Fitting an antibody to a CopG family regulator

The site on this CopG family transcriptional regulator from Thermococcus posed a mixed chemical problem. Aromatic and aliphatic side chains lay beside acidic ones, so a binder had to cover nonpolar surface without burying unpartnered charges. All structures and binding outcomes here are predictions, with no experimental measurements behind them.

Target sequence: MGKKEYKKLNVLMHVETYRSLKEYSEENNIAMIKVIIKALNFSIKHLDKFKKFLQQYADFISDDITTLRTFSVSEINHERIKVWAEKLGLSMSTWVDSAVAFYLAKRQKI

Starting antibody Fv: VH: QVQLQQSGAELVRPGTSVKISCKASGYNFMSHRMGWVKQRPGHGLEWIGDIYPILGRRNYNEKFKGKATLTADTSSSTAYMQLSSLTSEDSAVYFCATRGRGKEYWGQGTTLTVSS VL: DIQMTQSSSSFSVSLGDRTTITCKASEDVNNYLAWFQQKPGNAPRLLISGASTLQTGVPSRFSGSGSGKDYTLSITSLQTEDVATYYCQQYYRSPYTFGGGTKLEIK

Backbone model:
Amino acid sequence: MGKKEYKKLNVLMHVETYRSLKEYSEENNIAMIKVIIKALNFSIKHLDKFKKFLQQYADFISDDITTLRTFSVSEINHERIKVWAEKLGLSMSTWVDSAVAFYLAKRQKI
Amino acid sequence: QVQLQQSGAELVRPGTSVKISCKASGYNFMSHRMGWVKQRPGHGLEWIGDIYPILGRRNYNEKFKGKATLTADTSSSTAYMQLSSLTSEDSAVYFCATRGRGKEYWGQGTTLTVSS
Amino acid sequence: DIQMTQSSSSFSVSLGDRTTITCKASEDVNNYLAWFQQKPGNAPRLLISGASTLQTGVPSRFSGSGSGKDYTLSITSLQTEDVATYYCQQYYRSPYTFGGGTKLEIK
Repeated sequence: MGKKEYKKLNVLMHVETYRSLKEYSEENNIAMIKVIIKALNFSIKHLDKFKKFLQQYADFISDDITTLRTFSVSEINHERIKVWAEKLGLSMSTWVDSAVAFYLAKRQKI
Repeated sequence: QVQLQQSGAELVRPGTSVKISCKASGYNFMSHRMGWVKQRPGHGLEWIGDIYPILGRRNYNEKFKGKATLTADTSSSTAYMQLSSLTSEDSAVYFCATRGRGKEYWGQGTTLTVSS
Repeated sequence: DIQMTQSSSSFSVSLGDRTTITCKASEDVNNYLAWFQQKPGNAPRLLISGASTLQTGVPSRFSGSGSGKDYTLSITSLQTEDVATYYCQQYYRSPYTFGGGTKLEIK
């Protein structure tokens, strides 16, 4: 009988991106880590658009406020996050933060 | 060279709605928040809310939820604030403001007068 | 909501004097505190952010200090162009509330 292996994922996020994640999670009754995984998969699926978004997101100013958050993630997903961060030339924190921002921006009207 | 140009003064009747615009130039509109502030004589400054175009995110002061609606048109670099169900309490000067690195920029203000 | 209190609504000050304006928060705001100057007919002007960081183009006679709940704006060698109303604002937690303002007048 096998047990699922979980690891801690520490992410430094822009405060407003984290607030969007938390609100979306609460409104849709979906765990934040599941939203993160969806956001990463969406960004991979739409990589050219994600890279264009990232150029603008690098200039994003949120009064320089960030927050460190810890998530429980499967060992398989943790490794996948790490591998893709390396492929994209990003830290794991930047990969997660920017993917979440990209995914949630597509799902909100302005 | 950063400029925030607000729409002109409004004189309106109670119970109506108004939409104030704030057109930005000289910076990347998409990458910066746009805040809105109310000022009435004798009441100082009140933060209404802000909008983050790149995130599609809006934050409101609870006091102004249902009163103010913040939107943006990224293609024209213009932020909007709609005020609904107007009363005399809504008569004020309204400012938009954004922050660049090391400096903050304000619109010139839009005077709203709600009169019977 | 975090309430921001400026205990004095106005001060009369002589030219060249030092003056201080105080701002008290109802909760710790962790130095996420800004000071604004406003003259009649104009938009507010950001002077200080982060409790003590002087903004580009603001004269060095302005300074900010404080921590936790208690913050101070200092103006040394007061000049005629410093006649204005001064507001503090916390941006630690929404809603980002302002103090009631302190008007500086010349004796």

H: and L: mark the antibody's heavy and light chains, numbered sequentially along each; target residues have no prefix. Each step was made on, and compared with, the best design so far, called the working design.

Step 1. H:Tyr52Pro and H:Arg58Asn altered CDR-H2. The tyrosine had rested against Glu16 and Phe60, while the arginine touched Ile110 and hydrogen-bonded to the Lys109 backbone. Predicted binding under these substitutions was severely impaired. No reliable pose emerged. Proline may have distorted the loop while removing an aromatic contact, though either change could have been responsible.

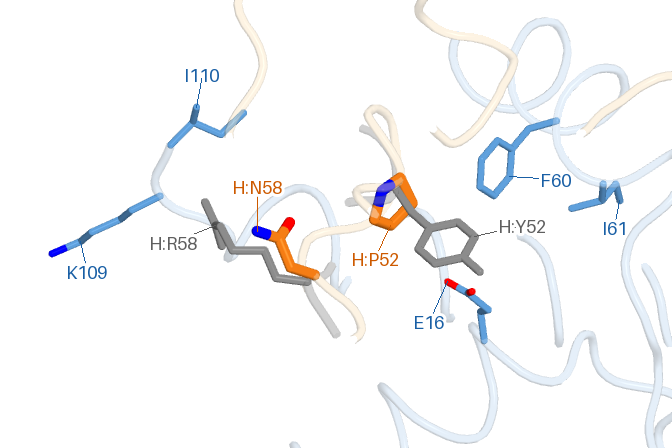
H:Tyr52Pro and H:Arg58Asn near Glu16, Phe60 and Ile110, with old side chains gray, new ones orange and target residues blue. Throughout, dashed lines are the polar contacts of just the one model drawn; a bond that most other predictions lack is treated as absent in the text.

Step 2. H:Arg33His changed a CDR-H1 residue without a stable contact, and H:Gly56Leu a CDR-H2 residue that grazed Gln108, Lys109 and Ile110. At a first pass, the pair seemed to hurt predicted binding. Leucine only brushed Ala105 and Gln108, and histidine found no partner. Although L:Tyr91 gained Ile65, H:Ile51 and H:Arg58 lost their hold on the target's C-terminal tail, which the bulky leucine perhaps displaced.

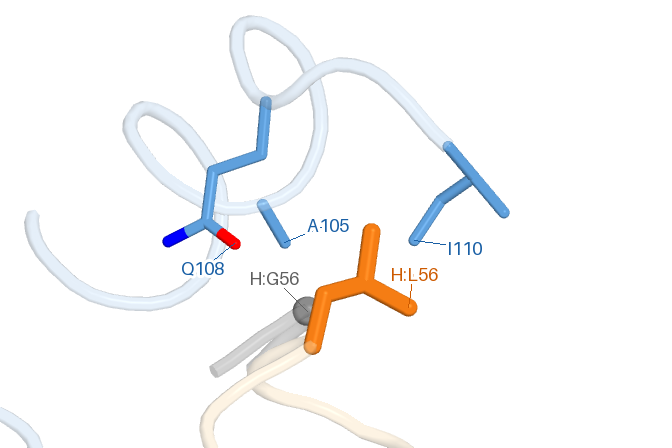
H:Gly56Leu beside Ala105, Gln108 and Ile110.

Step 3. H:Leu55His and H:Arg57Met fell in CDR-H2. The leucine had contacted Glu16, Phe60 and Ala101. The arginine lay against Glu16 and Arg19, formed salt bridges with Glu16 and Glu23, and hydrogen-bonded to Ser20. From what the model said, binding likely diminished greatly. The complex could not be placed with confidence, plausibly because histidine brought polarity to a largely nonpolar patch and methionine left the glutamates unpaired.

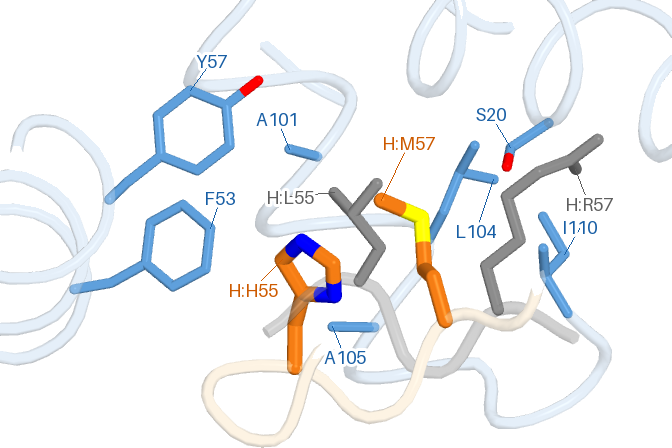
H:Leu55His and H:Arg57Met amid Ser20, Phe53, Tyr57 and Ala101.

Step 4. H:Tyr52Asn removed the ring lying on Glu16 and Phe60, and H:Arg99Tyr changed a CDR-H3 residue with no lasting contact. Computed binding was impaired. Asparagine kept both neighbors and hydrogen-bonded to Glu16, while the new tyrosine remained unengaged. H:Arg33 reached Glu16 and Phe60, but H:Asp50 came unfavorably close to Glu16, H:Leu55 left Phe60, and H:Ser31 lost its hydrogen bond to Gln56. The new polar bonds apparently did not repay this rearrangement.

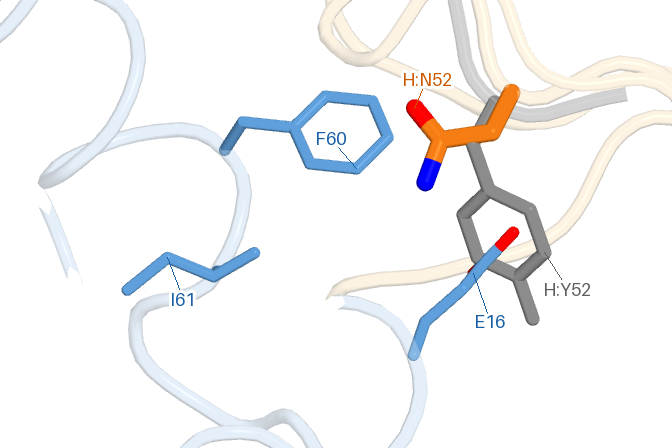
H:Tyr52Asn beside Glu16, Phe60 and Ile61.

Step 5. H:Arg57Leu removed the partner of Glu16 and Glu23, and L:Tyr91Phe trimmed a CDR-L3 residue at the fringe of Ile65. These substitutions seemed to hurt modelled binding badly. No dependable pose was found. Losing the positive charge was a likelier cause than losing a peripheral hydroxyl.

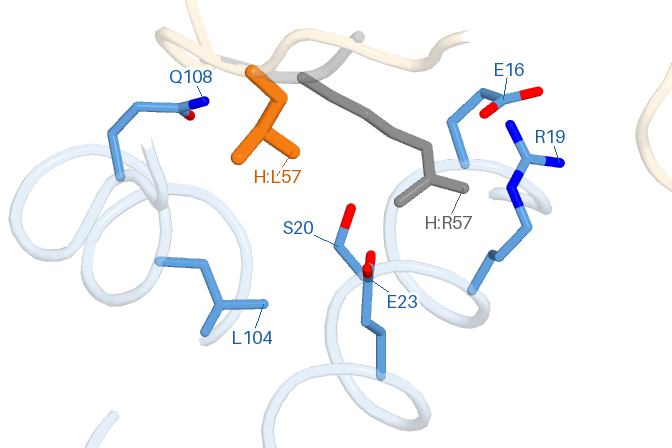
H:Arg57Leu facing Glu16, Ser20 and Glu23.

Step 6. H:Arg57Glu reversed the charge facing those glutamates, and H:Arg101Val changed a CDR-H3 residue that skimmed Asp59. According to the model, binding likely fell steeply. The pose was uncertain, as might follow from placing a carboxylate between other carboxylates.

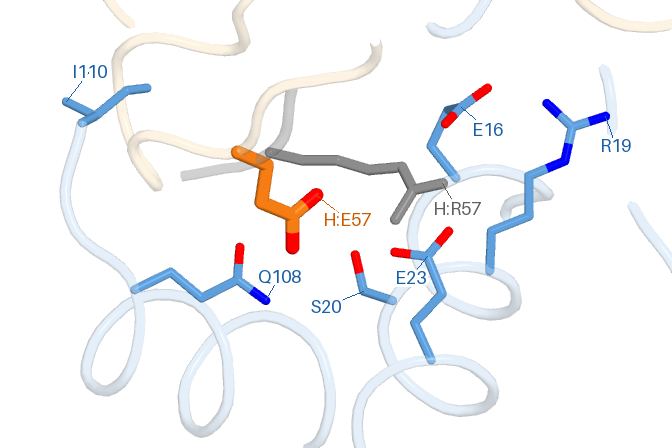
H:Arg57Glu laid onto the earlier design's pose, near Glu16, Arg19 and Glu23.

Step 7. H:Ile54Val shortened the CDR-H2 side chain nestled among Phe53, Gln56, Tyr57 and Phe60, while H:Arg57Gln neutralized the glutamates' partner. Predicted binding was strongly impaired. Again there was no convincing pose. Glutamine can donate hydrogen bonds but cannot form salt bridges, and valine may have underfilled the aromatic pocket.

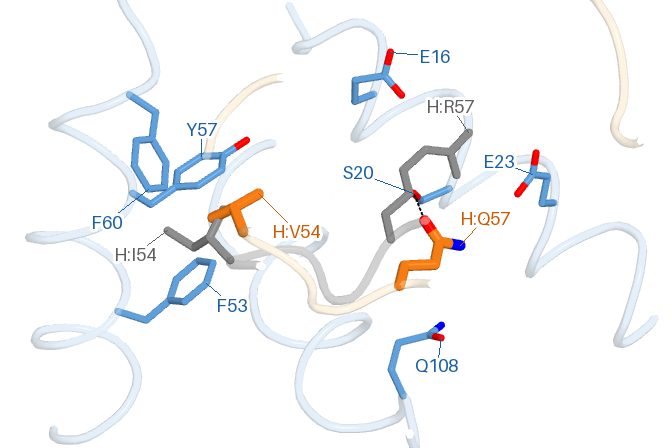
H:Ile54Val and H:Arg57Gln with Glu16, Glu23, Phe53, Tyr57 and Phe60.

Step 8. H:Ser31Leu replaced a CDR-H1 serine that touched Asp59 and hydrogen-bonded to the Gln56 backbone; H:Tyr52Val replaced the ring on Glu16 and Phe60. The pair seemed very harmful to predicted binding. Leucine contacted Gln56 and Asp59 without the hydrogen bond, valine kept the tyrosine's neighbors, and H:Arg33 paired with Glu16. Touching the same residues probably did not reproduce the fit of a broad ring.

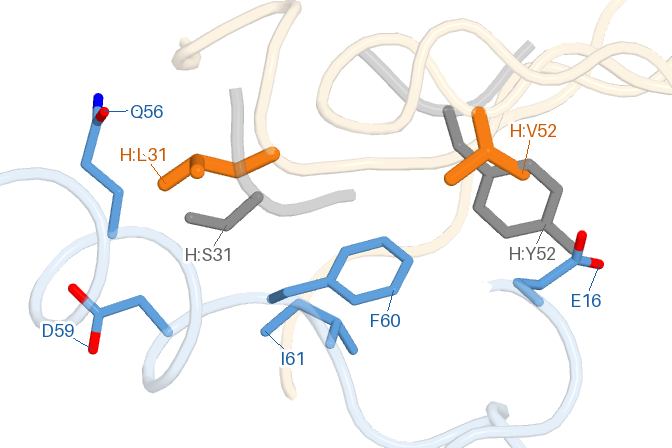
H:Ser31Leu and H:Tyr52Val near Glu16, Gln56, Asp59 and Phe60.

Step 9. H:Ile54Trp enlarged the residue in the aromatic pocket, and H:Arg57Leu removed the salt bridges to Glu16 and Glu23. By the model's account, binding likely dropped sharply. No trustworthy pose resulted. Tryptophan may have been too large, but every replacement of H:Arg57 had coincided with a lost pose, so its own effect was unclear.

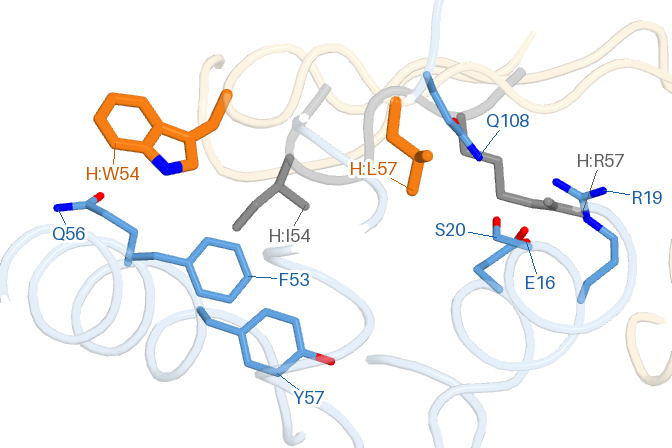
H:Ile54Trp and H:Arg57Leu with Glu16, Ser20, Phe53 and Tyr57.

Step 10. H:His32Arg changed a CDR-H1 residue lacking a steady partner, and H:Gly56Ala added a methyl group where glycine grazed the tail. Computed binding was roughly preserved. Arginine just reached Ile61, and alanine settled against Gln108, suggesting room for a small side chain. The starting antibody remained the working design.

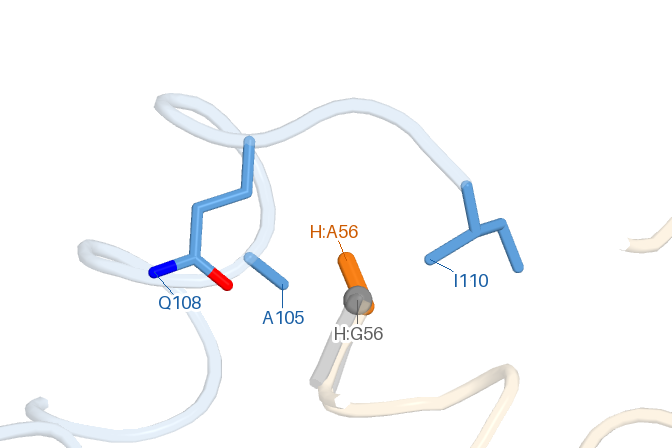
H:Gly56Ala beside Ala105, Gln108 and Ile110.

Step 11. H:Gly56Ala, next to the tail, was now paired with L:Tyr96Asn in CDR-L3, whose tyrosine had brushed Glu16 and Arg19. The combination seemed to help predicted binding. Alanine again met Gln108, while asparagine made no stable contact. The contacts did not explain the difference from step 10, and neither substitution could be credited alone. Both entered the working design.

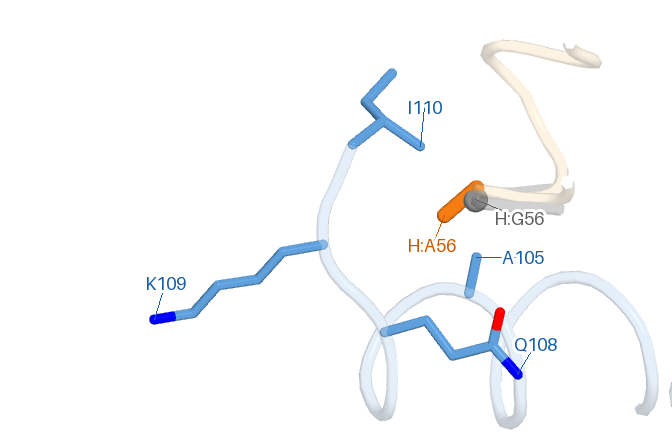
H:Gly56Ala with Ala105, Gln108, Lys109 and Ile110.

Step 12. H:Arg33Glu reversed a charge that, in the new working design, paired with Asp63. H:Leu55Phe enlarged the residue touching Glu16, Phe60 and Ala101. The model indicated that binding likely diminished greatly. It gave no secure pose; repulsion from Asp63 and crowding by the ring were both plausible causes.

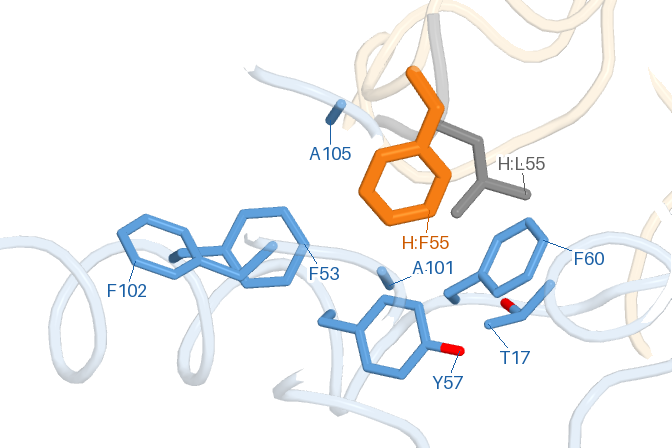
H:Leu55Phe laid onto the earlier design's pose, among Phe53, Tyr57, Phe60 and Ala101.

Step 13. H:Arg101Lys changed a residue now salt-bridged to Asp59, and L:Ser94Pro a CDR-L3 residue with no regular contact. Predicted binding was improved. Lysine gave up the salt bridge and grazed Ile61, while proline lightly touched Glu16 and Arg19. H:Ser31 gained a backbone-to-backbone hydrogen bond with Ile61. That bond, or a stiffer CDR-L3, may have outweighed the lost ion pair. Both substitutions were kept.

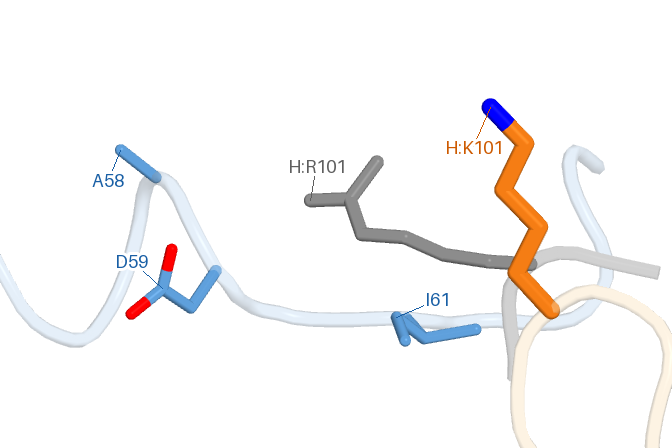
H:Arg101Lys near Ala58, Asp59 and Ile61.

Step 14. H:Tyr52Arg put a charge in place of the ring on Glu16 and Phe60, and L:Tyr32Phe removed a hydroxyl from the CDR-L1 residue on Ile65. The pair seemed to hurt computed binding severely. Phenylalanine retained Ile65, and the new arginine still touched Phe60. Both it and H:Arg33 formed salt bridges with Glu16 and Asp64, and H:Ala56 reached Ala105. However, H:Ser31 lost Gln56, Asp59 and Ile61, suggesting that the added ion pairs came at the cost of seating CDR-H1.

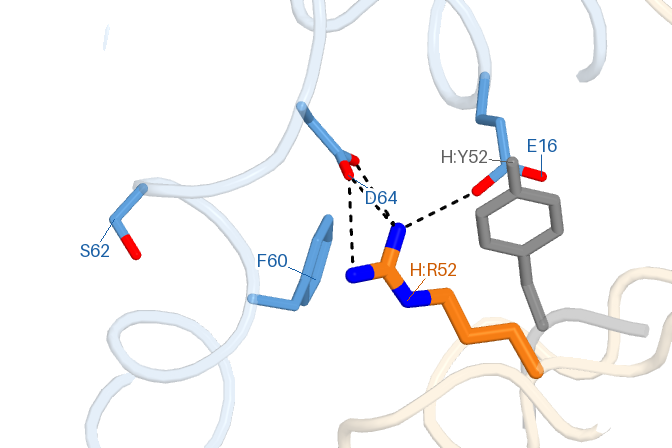
H:Tyr52Arg with Glu16, Phe60 and Asp64.

Step 15. H:Ser31Thr added a methyl group to the serine contacting Gln56, Asp59 and Ile61. H:Arg58Ile replaced the arginine that touched Ile110 and bonded to the Lys109 backbone. From what the model said, binding was likely enhanced. The hydrogen bonds to Gln56 and Lys109 disappeared, but threonine lay against Gln56 and Asp59 and kept the backbone bond to Ile61, while isoleucine retained Ile110. Better nonpolar fit at either position may have compensated. Both were carried forward.

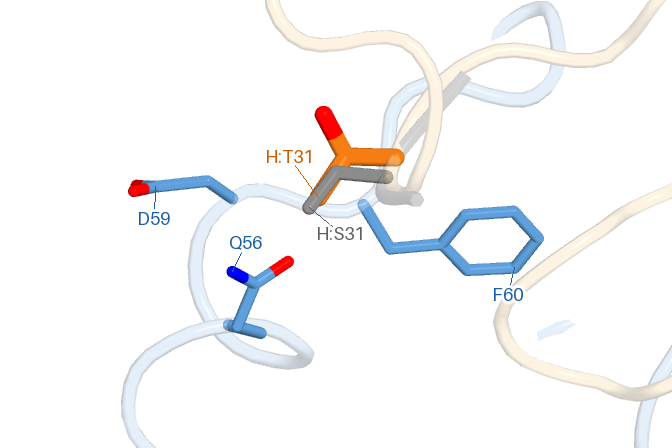
H:Ser31Thr beside Gln56, Asp59 and Phe60.

The best design overall carried H:Ser31Thr, H:Gly56Ala, H:Arg58Ile, H:Arg101Lys, L:Ser94Pro and L:Tyr96Asn. It was predicted to bind far better than the start, with a confidently modelled interface.

Final sequence: VH: QVQLQQSGAELVRPGTSVKISCKASGYNFMTHRMGWVKQRPGHGLEWIGDIYPILARINYNEKFKGKATLTADTSSSTAYMQLSSLTSEDSAVYFCATRGKGKEYWGQGTTLTVSS VL: DIQMTQSSSSFSVSLGDRTTITCKASEDVNNYLAWFQQKPGNAPRLLISGASTLQTGVPSRFSGSGSGKDYTLSITSLQTEDVATYYCQQYYRPPNTFGGGTKLEIK

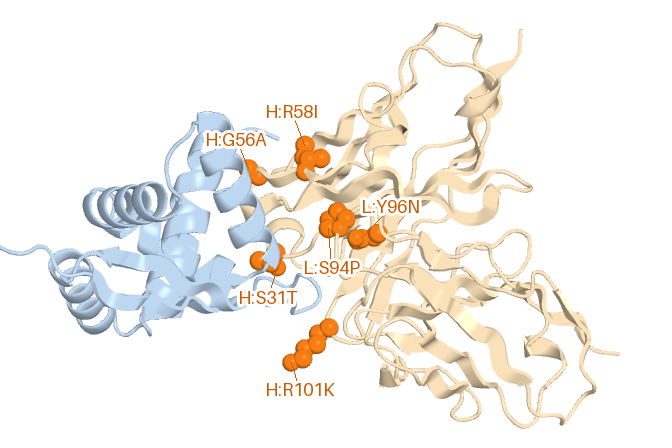
The final complex, with the target pale blue, the binder pale orange and side chains that differ from the start as orange spheres.

Because substitutions came in pairs, the preferences at single positions remain inferences. The predictions favored an interface centered on CDR-H2: aromatic H:Tyr52 on Glu16 and Phe60, medium-sized aliphatic H:Ile54 and H:Leu55 in the nonpolar patch around Phe60, and positively charged H:Arg57 between Glu16 and Glu23, with H:Asn59 hydrogen-bonding to Glu16. Small H:Ala56 suited Ala105 and Gln108, and nonpolar H:Ile51 and H:Ile58 suited Ile110.

Around that core, they favored compact H:Thr31 with its backbone bonded to Ile61, positive H:Arg33 and H:Arg99 facing Asp63, and aromatic L:Tyr32 and L:Tyr91 on Ile65. They argued against removing the charge of H:Arg57 or the ring of H:Tyr52, adding bulk at heavy-chain positions 54 to 56, pointing acids at the target's acids, and gaining salt bridges at the expense of the surrounding fit.